# Designing a minibinder against a Rhodococcus DUF218 protein

The target is a DUF218 domain-containing protein from Rhodococcus, possibly just one domain of it.

Target sequence: MAGLCVGAFSISGYFLFTNAGYDEPAAVDAIVVLGGDQDGRIDYALRLAAEGLTDTVVVSDPQGASDSREPSRCPEPSDKVRILCFVPDPLTTRGEAIYANQLSRENGWTHVLVITWRYHLPRAGYIFGQCFDGTTTMVPVALTYQYSIPRWLAEYAYQYVGYTKAFIQGRC

The starting design is a 76-residue minibinder: SKEELKKELFELIIQQLKRGDPISLFVAYMLIMINQMDDYDDPPEFNLGGAFEAMDNYDEEFLRRLIAIAKFVLSQ

Folding the sequences together gives this model.
């Protein structure tokens, strides 16, 4: 019984998160970069914008909160791309989706491209489906993760907990 | 009030921990982790006091839903 549960957890975690499906970049009204580690996601968004996929990059900057001890992630202003930085409220993916929805209503956006870790994409997509009225293109950062097996198992647990939390919170 | 909901949820989590059966312990763990997570990729450490304080980040309806889940599990 326990072996079956662990096997199902590990196999489902791999296919749902480690090998999560994702979208190819496409032309959008704006790119929304979710909060997280400094892993090149902002630079990736700026490259996509430079390729013409959008003229606007929206950056979630939870480190910009007034009580944060970490430096802000907001990039320097650009003449070629409109850069909008915000501090999510709450400091979660749900807060990011709520703000993206507000910006989209204010700007007439109907389609955004969302960038985050590959293994976060399923949960982020679910939360955006709850709190964002437009359509999303869910794109991963271009990184290969070198996590140990126990680290991956911890990540699966975290993603399942977060998914359950989002389900209980419900739509905005 | 939100403070009343926080106290109620906290006490229900304590009851689940004291009950000690596998299902109650699993749900207590889930409720603690749900309140602590910040979505920034690092799994949080287990911390009951931190979970209580983190309840401030959620609205009353969310807390009521968690309370209902805890009560359902304890009724089993």
């Amino acid at each position: 019984m326990a072996g079956l549960c662990v096997g199902a957890f590990s196999i489902s975690g791999y296919f749902l998160f480690t090998n999560a499906g994702y979208d190819e970049p496409a032309a959008v009204d704006a790119i929304v970069v979710l909060g997280g580690d400094q892993d090149g996601r902002i630079d990736y968004a700026l490259r996509l914008a430079a390729e013409g996929l959008t003229d606007t990059v929206v950056v979630s900057d939870p480190q910009g909160a007034s009580d944060s001890r970490e430096p802000s992630r907001c990039p320097e202003p650009s003449d070629k791309v409109r850069i909008l930085c915000f501090v999510p409220d709450p400091l979660t993916t749900r807060g990011e989706a709520i703000y993206a929805n507000q910006l989209s209503r204010e700007n007439g956006w109907t389609h955004v491209l969302v960038i985050t870790w590959r293994y976060h994409l399923p949960r982020a997509g679910y939360i955006f489906g709850q709190c964002f009225d437009g359509t999303t293109t869910m794109v991963p950062v271009a990184l290969t993760y070198q996590y140990s097996i126990p680290r991956w198992l911890a990540e699966y647990a975290y993603q399942y907990v977060g998914y359950t939390k989002a389900f209980i919170q419900g739509r905005c | 009030s939100k403070e009343e909901l926080k106290k109620e949820l906290f006490e229900l989590i304590i009851q689940q921990l004291k009950r000690g059966d596998p299902i109650s312990l699993f749900v207590a763990y889930m409720l603690i982790m749900i309140n602590q997570m910040d979505d920034y990729d690092d799994p949080p450490e287990f911390n009951l006091g931190g979970a209580f304080e983190a309840m401030d980040n959620y609205d009353e309806e969310f807390l009521r839903r968690l309370i209902a889940i805890a009560k359902f599990v304890l009724s089993q």

The site combines a helical surface, running from target Ala154 to Gln169, with a neighboring patch that includes target Gly35, Pro62, Leu91, Thr92, Thr93 and Arg123. The binder meets it with helices 2 and 4 and with loop residues.

All structures and effects of mutations here are inferred by computation, and none is measured. Each candidate adds binder mutations to the reference, the best design so far.

## Candidate 1

Binder Ile34 and Tyr58 rest against target Lys165, with Tyr58 also hydrogen-bonding to it; binder Asp38 grazes target Leu91, Thr92 and Tyr158. Do p.Ile34Val, p.Asp38Arg and p.Tyr58Phe raise predicted binding?

Prediction: They don't; they lower it. Binder Val34 and Arg38 make backbone hydrogen bonds to target Lys165 and Tyr158, respectively. Binder Phe58 still touches that lysine but has no hydroxyl to bond with it, a possible cause of the decline.

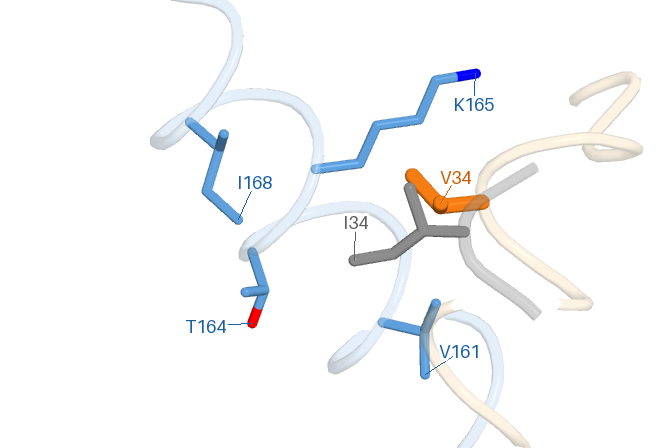
Binder p.Ile34Val near target Val161, Thr164, Lys165 and Ile168, with the old side chain gray, the new one orange and target residues blue. Dashes in these pictures mark polar contacts in a single prediction; a bond that most other predictions lack is treated as absent in the text.

## Candidate 2

Binder Met30 lies against target Val161 and Thr164, and binder Tyr40 against target Gly35, Pro62 and Leu91. Binder Asp42 skims target Arg151 and Tyr158. If only predicted improvements merit testing, does p.Met30Ser with p.Tyr40Ser and p.Asp42Pro qualify?

Prediction: It doesn't; binding goes down. All three new residues make only glancing contact. The serines are probably too small to replace the lost packing, and a new salt bridge from binder Asp41 to target Arg151 does not compensate.

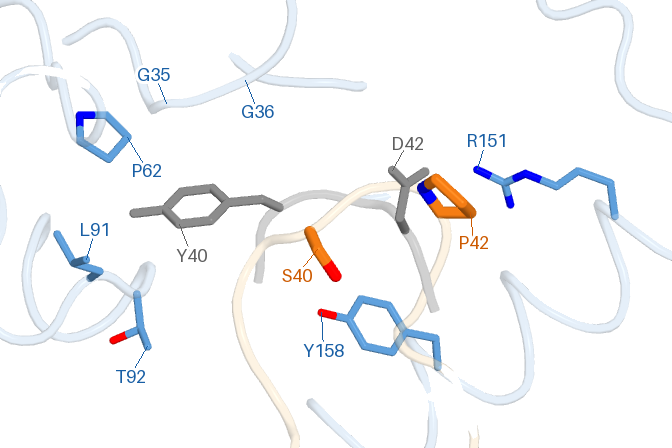
Binder p.Tyr40Ser and p.Asp42Pro near target Gly35, Pro62, Leu91, Arg151 and Tyr158.

## Candidate 3

Binder Asp38 is peripheral. In helix 4, binder Arg65 and Leu66 touch target Ile168, and Arg65 hydrogen-bonds to the backbone of target Ile168 and Gln169. Is the p.Asp38Glu, p.Arg65Ile, p.Leu66Phe version modelled as a better binder than the reference?

Prediction: No, it is far poorer, with no reliable placement on the target. Isoleucine's side chain cannot supply arginine's hydrogen bonds, and phenylalanine may crowd target Ile168, but neither effect is isolated.

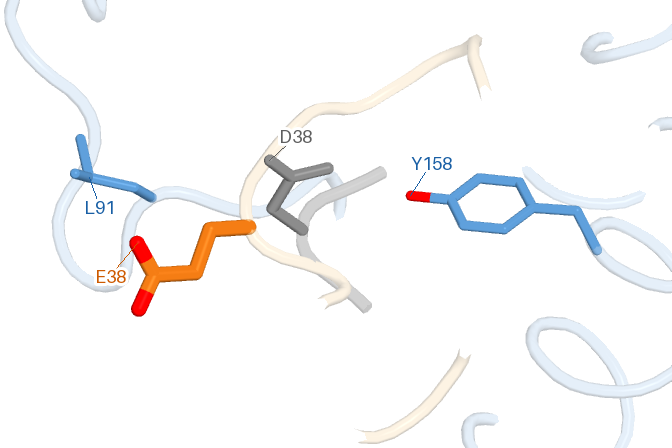
Binder p.Asp38Glu near target Leu91 and Tyr158.

## Candidate 4

Binder Asp42 makes only faint contact, while binder Phe62, in helix 4, covers target Ile168 and Gln169. How would p.Asp42Ser and p.Phe62Arg change the modelled interaction?

Prediction: They would weaken it greatly, leaving the binding geometry uncertain. A charged arginine is plausibly a poor substitute for an aromatic ring beside target Ile168, particularly with the positive target Lys165 nearby.

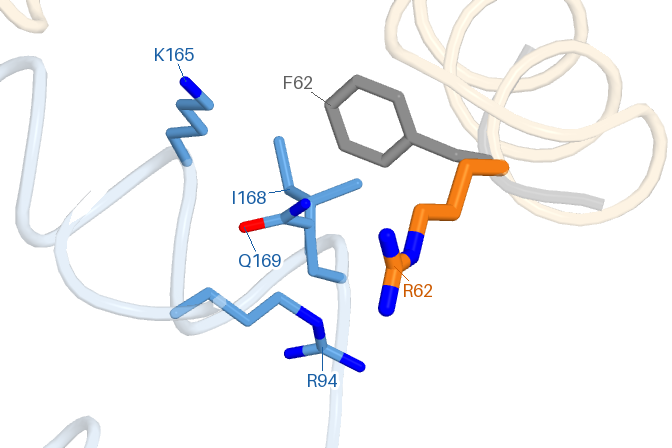
Binder p.Phe62Arg, laid onto the reference pose, near target Arg94, Lys165, Ile168 and Gln169.

## Candidate 5

Binder Lys18, in helix 1, and Leu31, in helix 2, have no consistent target contact. How is predicted binding affected by p.Lys18Glu and p.Leu31Lys?

Prediction: Very negatively, and no dependable complex emerges. Interface contacts do not explain this. Reversing one charge and replacing a hydrophobic residue with lysine may disturb the binder's own fold.

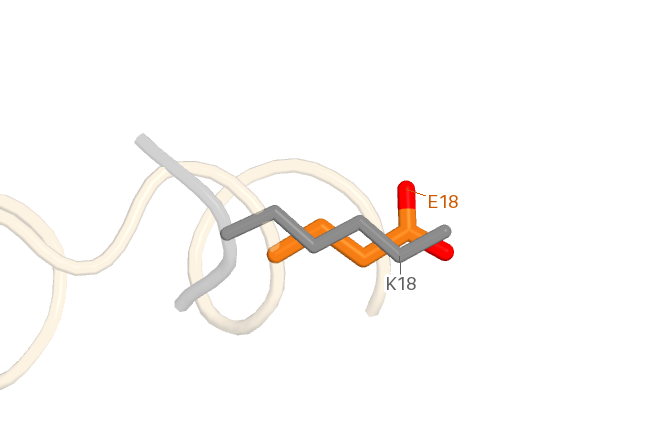
Binder p.Lys18Glu, with no target residue close enough to draw.

## Candidate 6

Binder loop residue Asp41 brushes target Tyr158, and binder Leu66 sits against target Ile168. Say whether p.Asp41Leu and p.Leu66Ile raise predicted binding.

Prediction: They don't; they reduce it. Binder Leu41 gains a backbone hydrogen bond to target Tyr158, and binder Ile66 keeps the contact with target Ile168, so the contacts leave the decline unexplained.

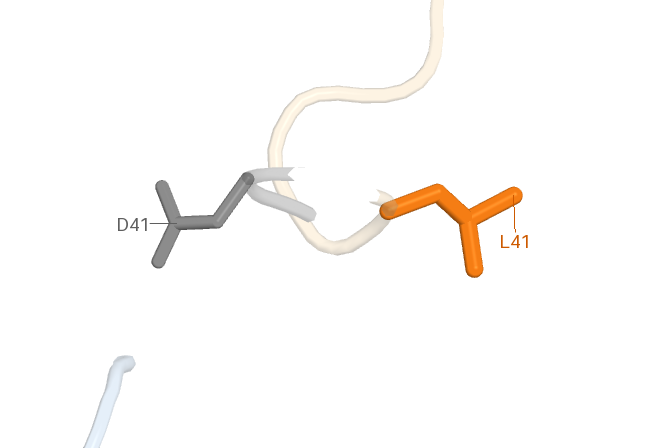
Binder p.Asp41Leu, with the old binder laid onto the new pose and no target residue close enough to draw.

## Candidate 7

Binder Met33, in helix 2, just reaches target Val161, while binder Phe62 and Arg65 engage target Ile168 and Gln169. With a budget only for predicted gains, does p.Met33Gln with p.Phe62Leu and p.Arg65Leu make the cut?

Prediction: It doesn't; binding falls sharply, and the binder's position is unresolved. Losing both the ring and the arginine's hydrogen bonds may loosen helix 4, although the polar glutamine could also contribute.

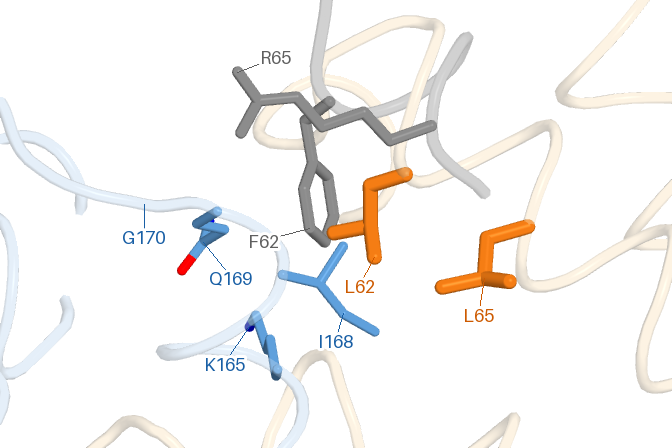
Binder p.Phe62Leu and p.Arg65Leu near target Lys165, Ile168, Gln169 and Gly170.

## Candidate 8

Binder Met33 lightly touches target Val161, and binder Leu66 meets target Ile168. Compared with the reference, is the p.Met33Gly, p.Leu66Phe version expected to be the better binder?

Prediction: No, it is much poorer, without a trustworthy docked structure. Glycine tends to destabilize helices, and phenylalanine may fit badly at position 66. Both candidates carrying binder Phe66 fare very poorly, but each has other mutations.

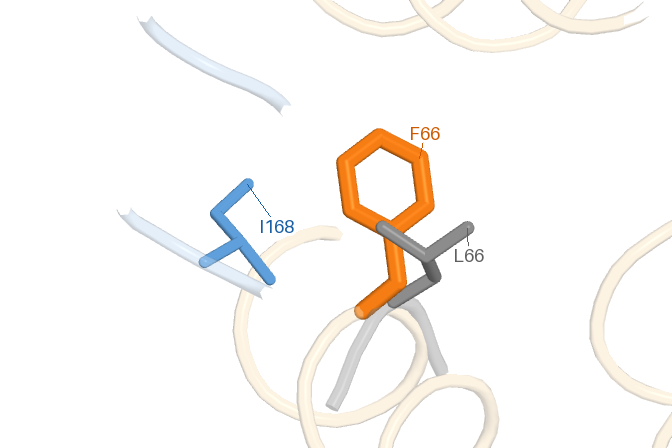
Binder p.Leu66Phe beside target Ile168.

## Candidate 9

Binder Asp38 lies at the interface's edge, binder Pro43 rests on target Ala154 and Tyr158, and binder Tyr58 hydrogen-bonds to target Lys165. What would p.Asp38Val, p.Pro43Asn and p.Tyr58Phe do to the modelled interaction?

Prediction: They would weaken it severely, and no arrangement is convincing. Binder Phe58 still allows a bound pose in candidate 1, so the loop mutations probably add damage, perhaps by removing proline's rigidity and nonpolar surface.

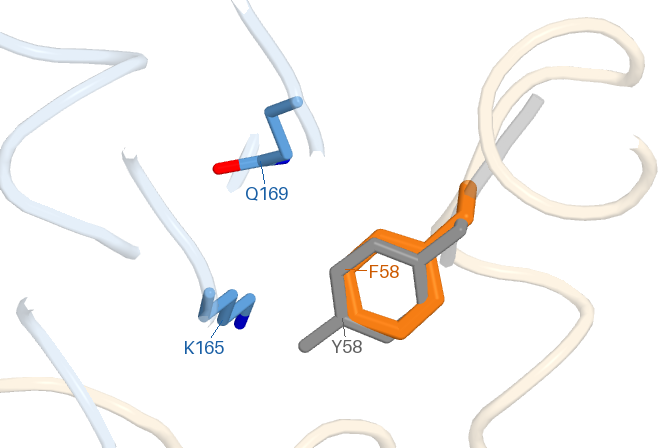
Binder p.Tyr58Phe near target Lys165 and Gln169.

## Candidate 10

Binder Asp39 touches target Thr92 and Thr93, forms a salt bridge with target Arg123, and has backbone-mediated hydrogen bonds with target Thr93 and Tyr158. Nearby are the peripheral binder Asp38 and binder Pro43, which meets target Ala154 and Tyr158. How does predicted binding respond to p.Asp38Ser, p.Asp39Gly and p.Pro43Gly?

Prediction: Negatively. All three replacements merely skim the target. The loss of binder Asp39's polar network is a likely reason, and two glycines may also leave the loop too flexible.

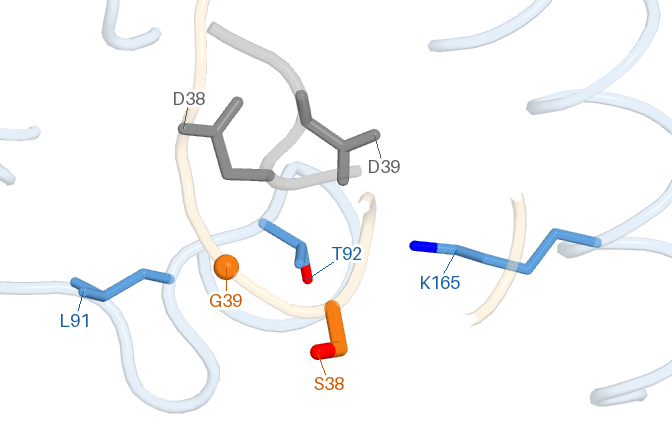
Binder p.Asp39Gly and p.Asp38Ser near target Leu91, Thr92 and Lys165, with the old binder laid onto the new pose.

## Candidate 11

Binder Asp41 grazes target Tyr158, and binder Leu66 contacts target Ile168. Do p.Asp41Trp and p.Leu66Tyr increase predicted binding?

Prediction: They don't; they lower it greatly, and the binder cannot be placed with confidence. Either bulky ring could cause crowding. The result fits the earlier suggestion that binder position 66 has little room for aromatics.

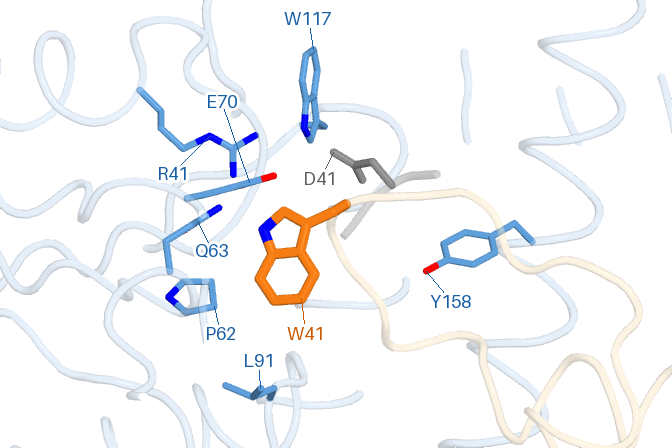
Binder p.Asp41Trp, laid onto the reference pose, near target Pro62, Gln63, Leu91, Trp117 and Tyr158.

## Candidate 12

Binder Ile34, in helix 2, and Tyr58, in a loop, both touch target Lys165, the tyrosine also through a hydrogen bond. If a predicted improvement is required, does p.Ile34Met with p.Tyr58Glu qualify?

Prediction: It qualifies; binding goes up. Binder Met34 reaches target Thr164 and Ile168 as well as Lys165, to which it makes a backbone hydrogen bond. Binder Glu58 forms a salt bridge with that lysine. Longer reach and complementary charge may both help. Both mutations carry forward into the new reference.

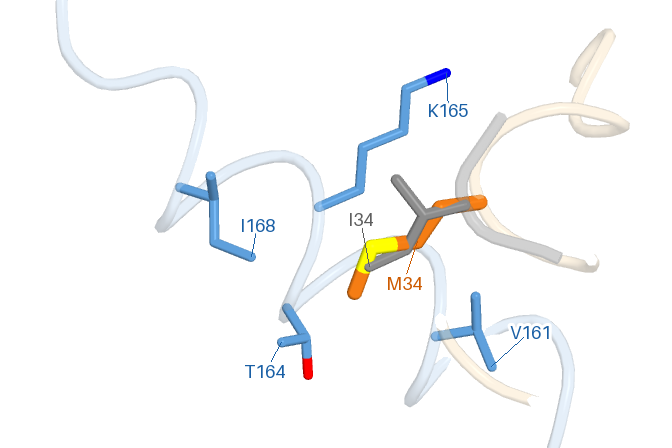
Binder p.Ile34Met near target Val161, Thr164, Lys165 and Ile168.

## Candidate 13

Binder Met37 now lies across target Tyr158, Val161 and Gly162. Binder Asp42 pairs with target Arg151, though close to the like-charged target Asp37, and binder Phe62 covers target Lys165, Ile168 and Gln169. Is the p.Met37Trp, p.Asp42Ser, p.Phe62Met version predicted to bind better than the reference?

Prediction: No, it is a poorer binder. Binder Trp37 meets target Leu91 instead of the helix, binder Ser42 loses the salt bridge, and binder Met62 loses target Lys165. These losses probably outweigh a new salt bridge between binder Asp38 and target Arg123.

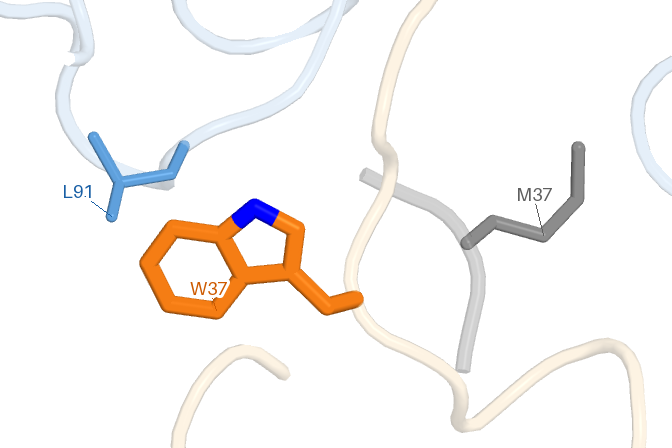
Binder p.Met37Trp beside target Leu91, with the old binder laid onto the new pose.

## Candidate 14

Binder Met34 spans target Thr164, Lys165 and Ile168, while binder Glu58 pairs with that lysine. How would p.Met34Leu and p.Glu58Arg alter the modelled interaction?

Prediction: They would weaken it drastically, leaving no credible bound structure. Arginine presumably turns attraction to target Lys165 into repulsion, and branched leucine may lack methionine's reach.

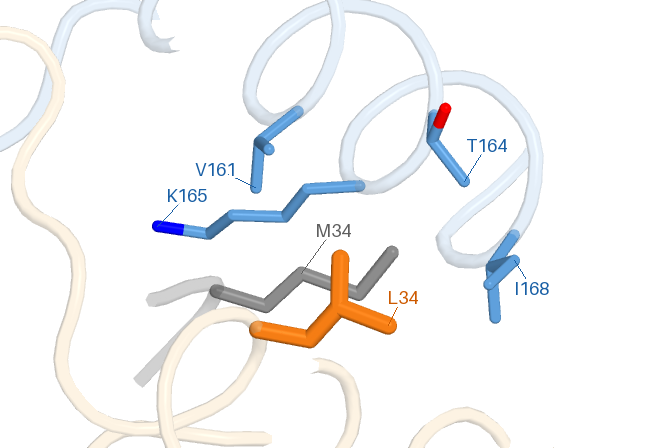
Binder p.Met34Leu near target Val161, Thr164, Lys165 and Ile168.

## Candidate 15

Binder Asp38 makes a backbone hydrogen bond to target Tyr158, binder Asp41 sits near target Asp37, and binder Asn57, in helix 3, brushes target Pro90. How is predicted binding affected by p.Asp38Asn, p.Asp41Gly and p.Asn57Lys?

Prediction: Positively. Binder Asn38 keeps the backbone bond, Gly41 only grazes target Asp37 and Trp117, and Lys57 makes no lasting contact. Binder Asp39 gains another hydrogen bond to target Tyr158. Less repulsion from target Asp37 may help, but candidates 6 and 11 also remove binder Asp41 and decline, so small size or the accompanying mutations may matter. All three mutations enter the new reference.

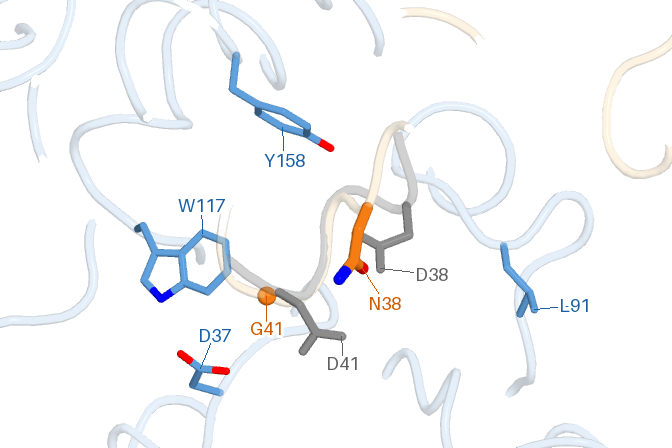
Binder p.Asp41Gly and p.Asp38Asn near target Asp37, Leu91, Trp117 and Tyr158.

## Candidate 16

Binder Tyr40 now nestles among target Gly35, Gly36, Pro62, Leu91, Thr92 and Glu96, hydrogen-bonding to Glu96 and the Thr92 backbone. Binder Glu60, in helix 4, has no steady partner on the target. Say whether p.Tyr40His and p.Glu60Asp raise predicted binding.

Prediction: They don't; binding is about flat, and the reference stays. Binder His40 loses target Gly36 and the Thr92 backbone bond but keeps the other contacts, including the Glu96 hydrogen bond. Binder Asp60 remains uninvolved. A smaller polar ring apparently does much the same job.

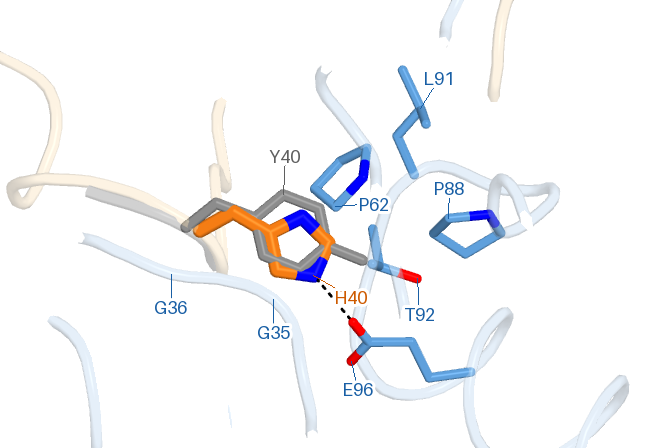
Binder p.Tyr40His near target Gly35, Pro62, Leu91, Thr92 and Glu96.

## The best design

Candidate 15 is the best overall, carrying p.Ile34Met, p.Asp38Asn, p.Asp41Gly, p.Asn57Lys and p.Tyr58Glu. It is predicted to bind far better than the starting design, and its interface is modelled with confidence.

Final sequence: SKEELKKELFELIIQQLKRGDPISLFVAYMLIMMNQMNDYGDPPEFNLGGAFEAMDKEDEEFLRRLIAIAKFVLSQ

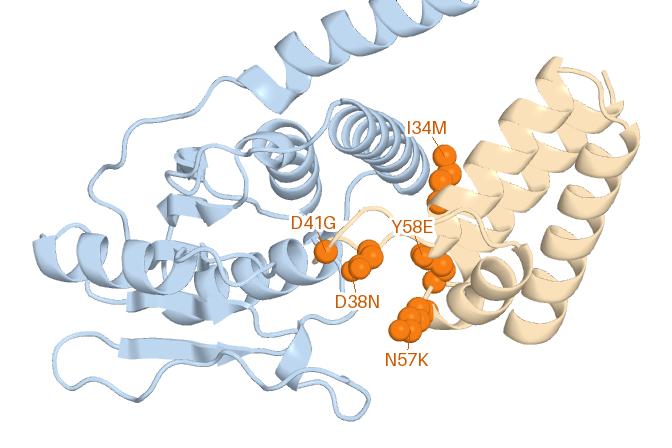
The final complex, with the target pale blue, the binder pale orange and side chains that differ from the start as orange spheres.

## What this target wants

Every candidate combines mutations, so preferences at single positions are inferences.

Along the target helix from Tyr158 to Ile168, the predictions favor flexible nonpolar side chains: methionines at binder positions 30, 34 and 37, supported by Met33. Target Lys165 suits an acidic partner, binder Glu58. Around target Ile168 and Gln169, they favor binder Phe62, Leu66 and Ile69 for packing, with Arg65 bonding to the target backbone.

In the binder loop, they favor Asp39 for target Thr93, Arg123 and Tyr158, and a hydrogen-bonding ring, tyrosine or histidine, at position 40 for target Glu96. Binder Asp42 pairs with target Arg151, binder Pro43 and Pro44 rest on target Tyr158, and neutral Asn38 and Gly41 complete the best loop.

The predictions disfavor designs with positive charge at binder positions 58 or 62, aromatics at 66, tryptophan at 37 or 41, or aliphatic replacements for Arg65. They also argue against trimming the main contacts to serine or glycine, or assuming that residues away from the interface are free to change.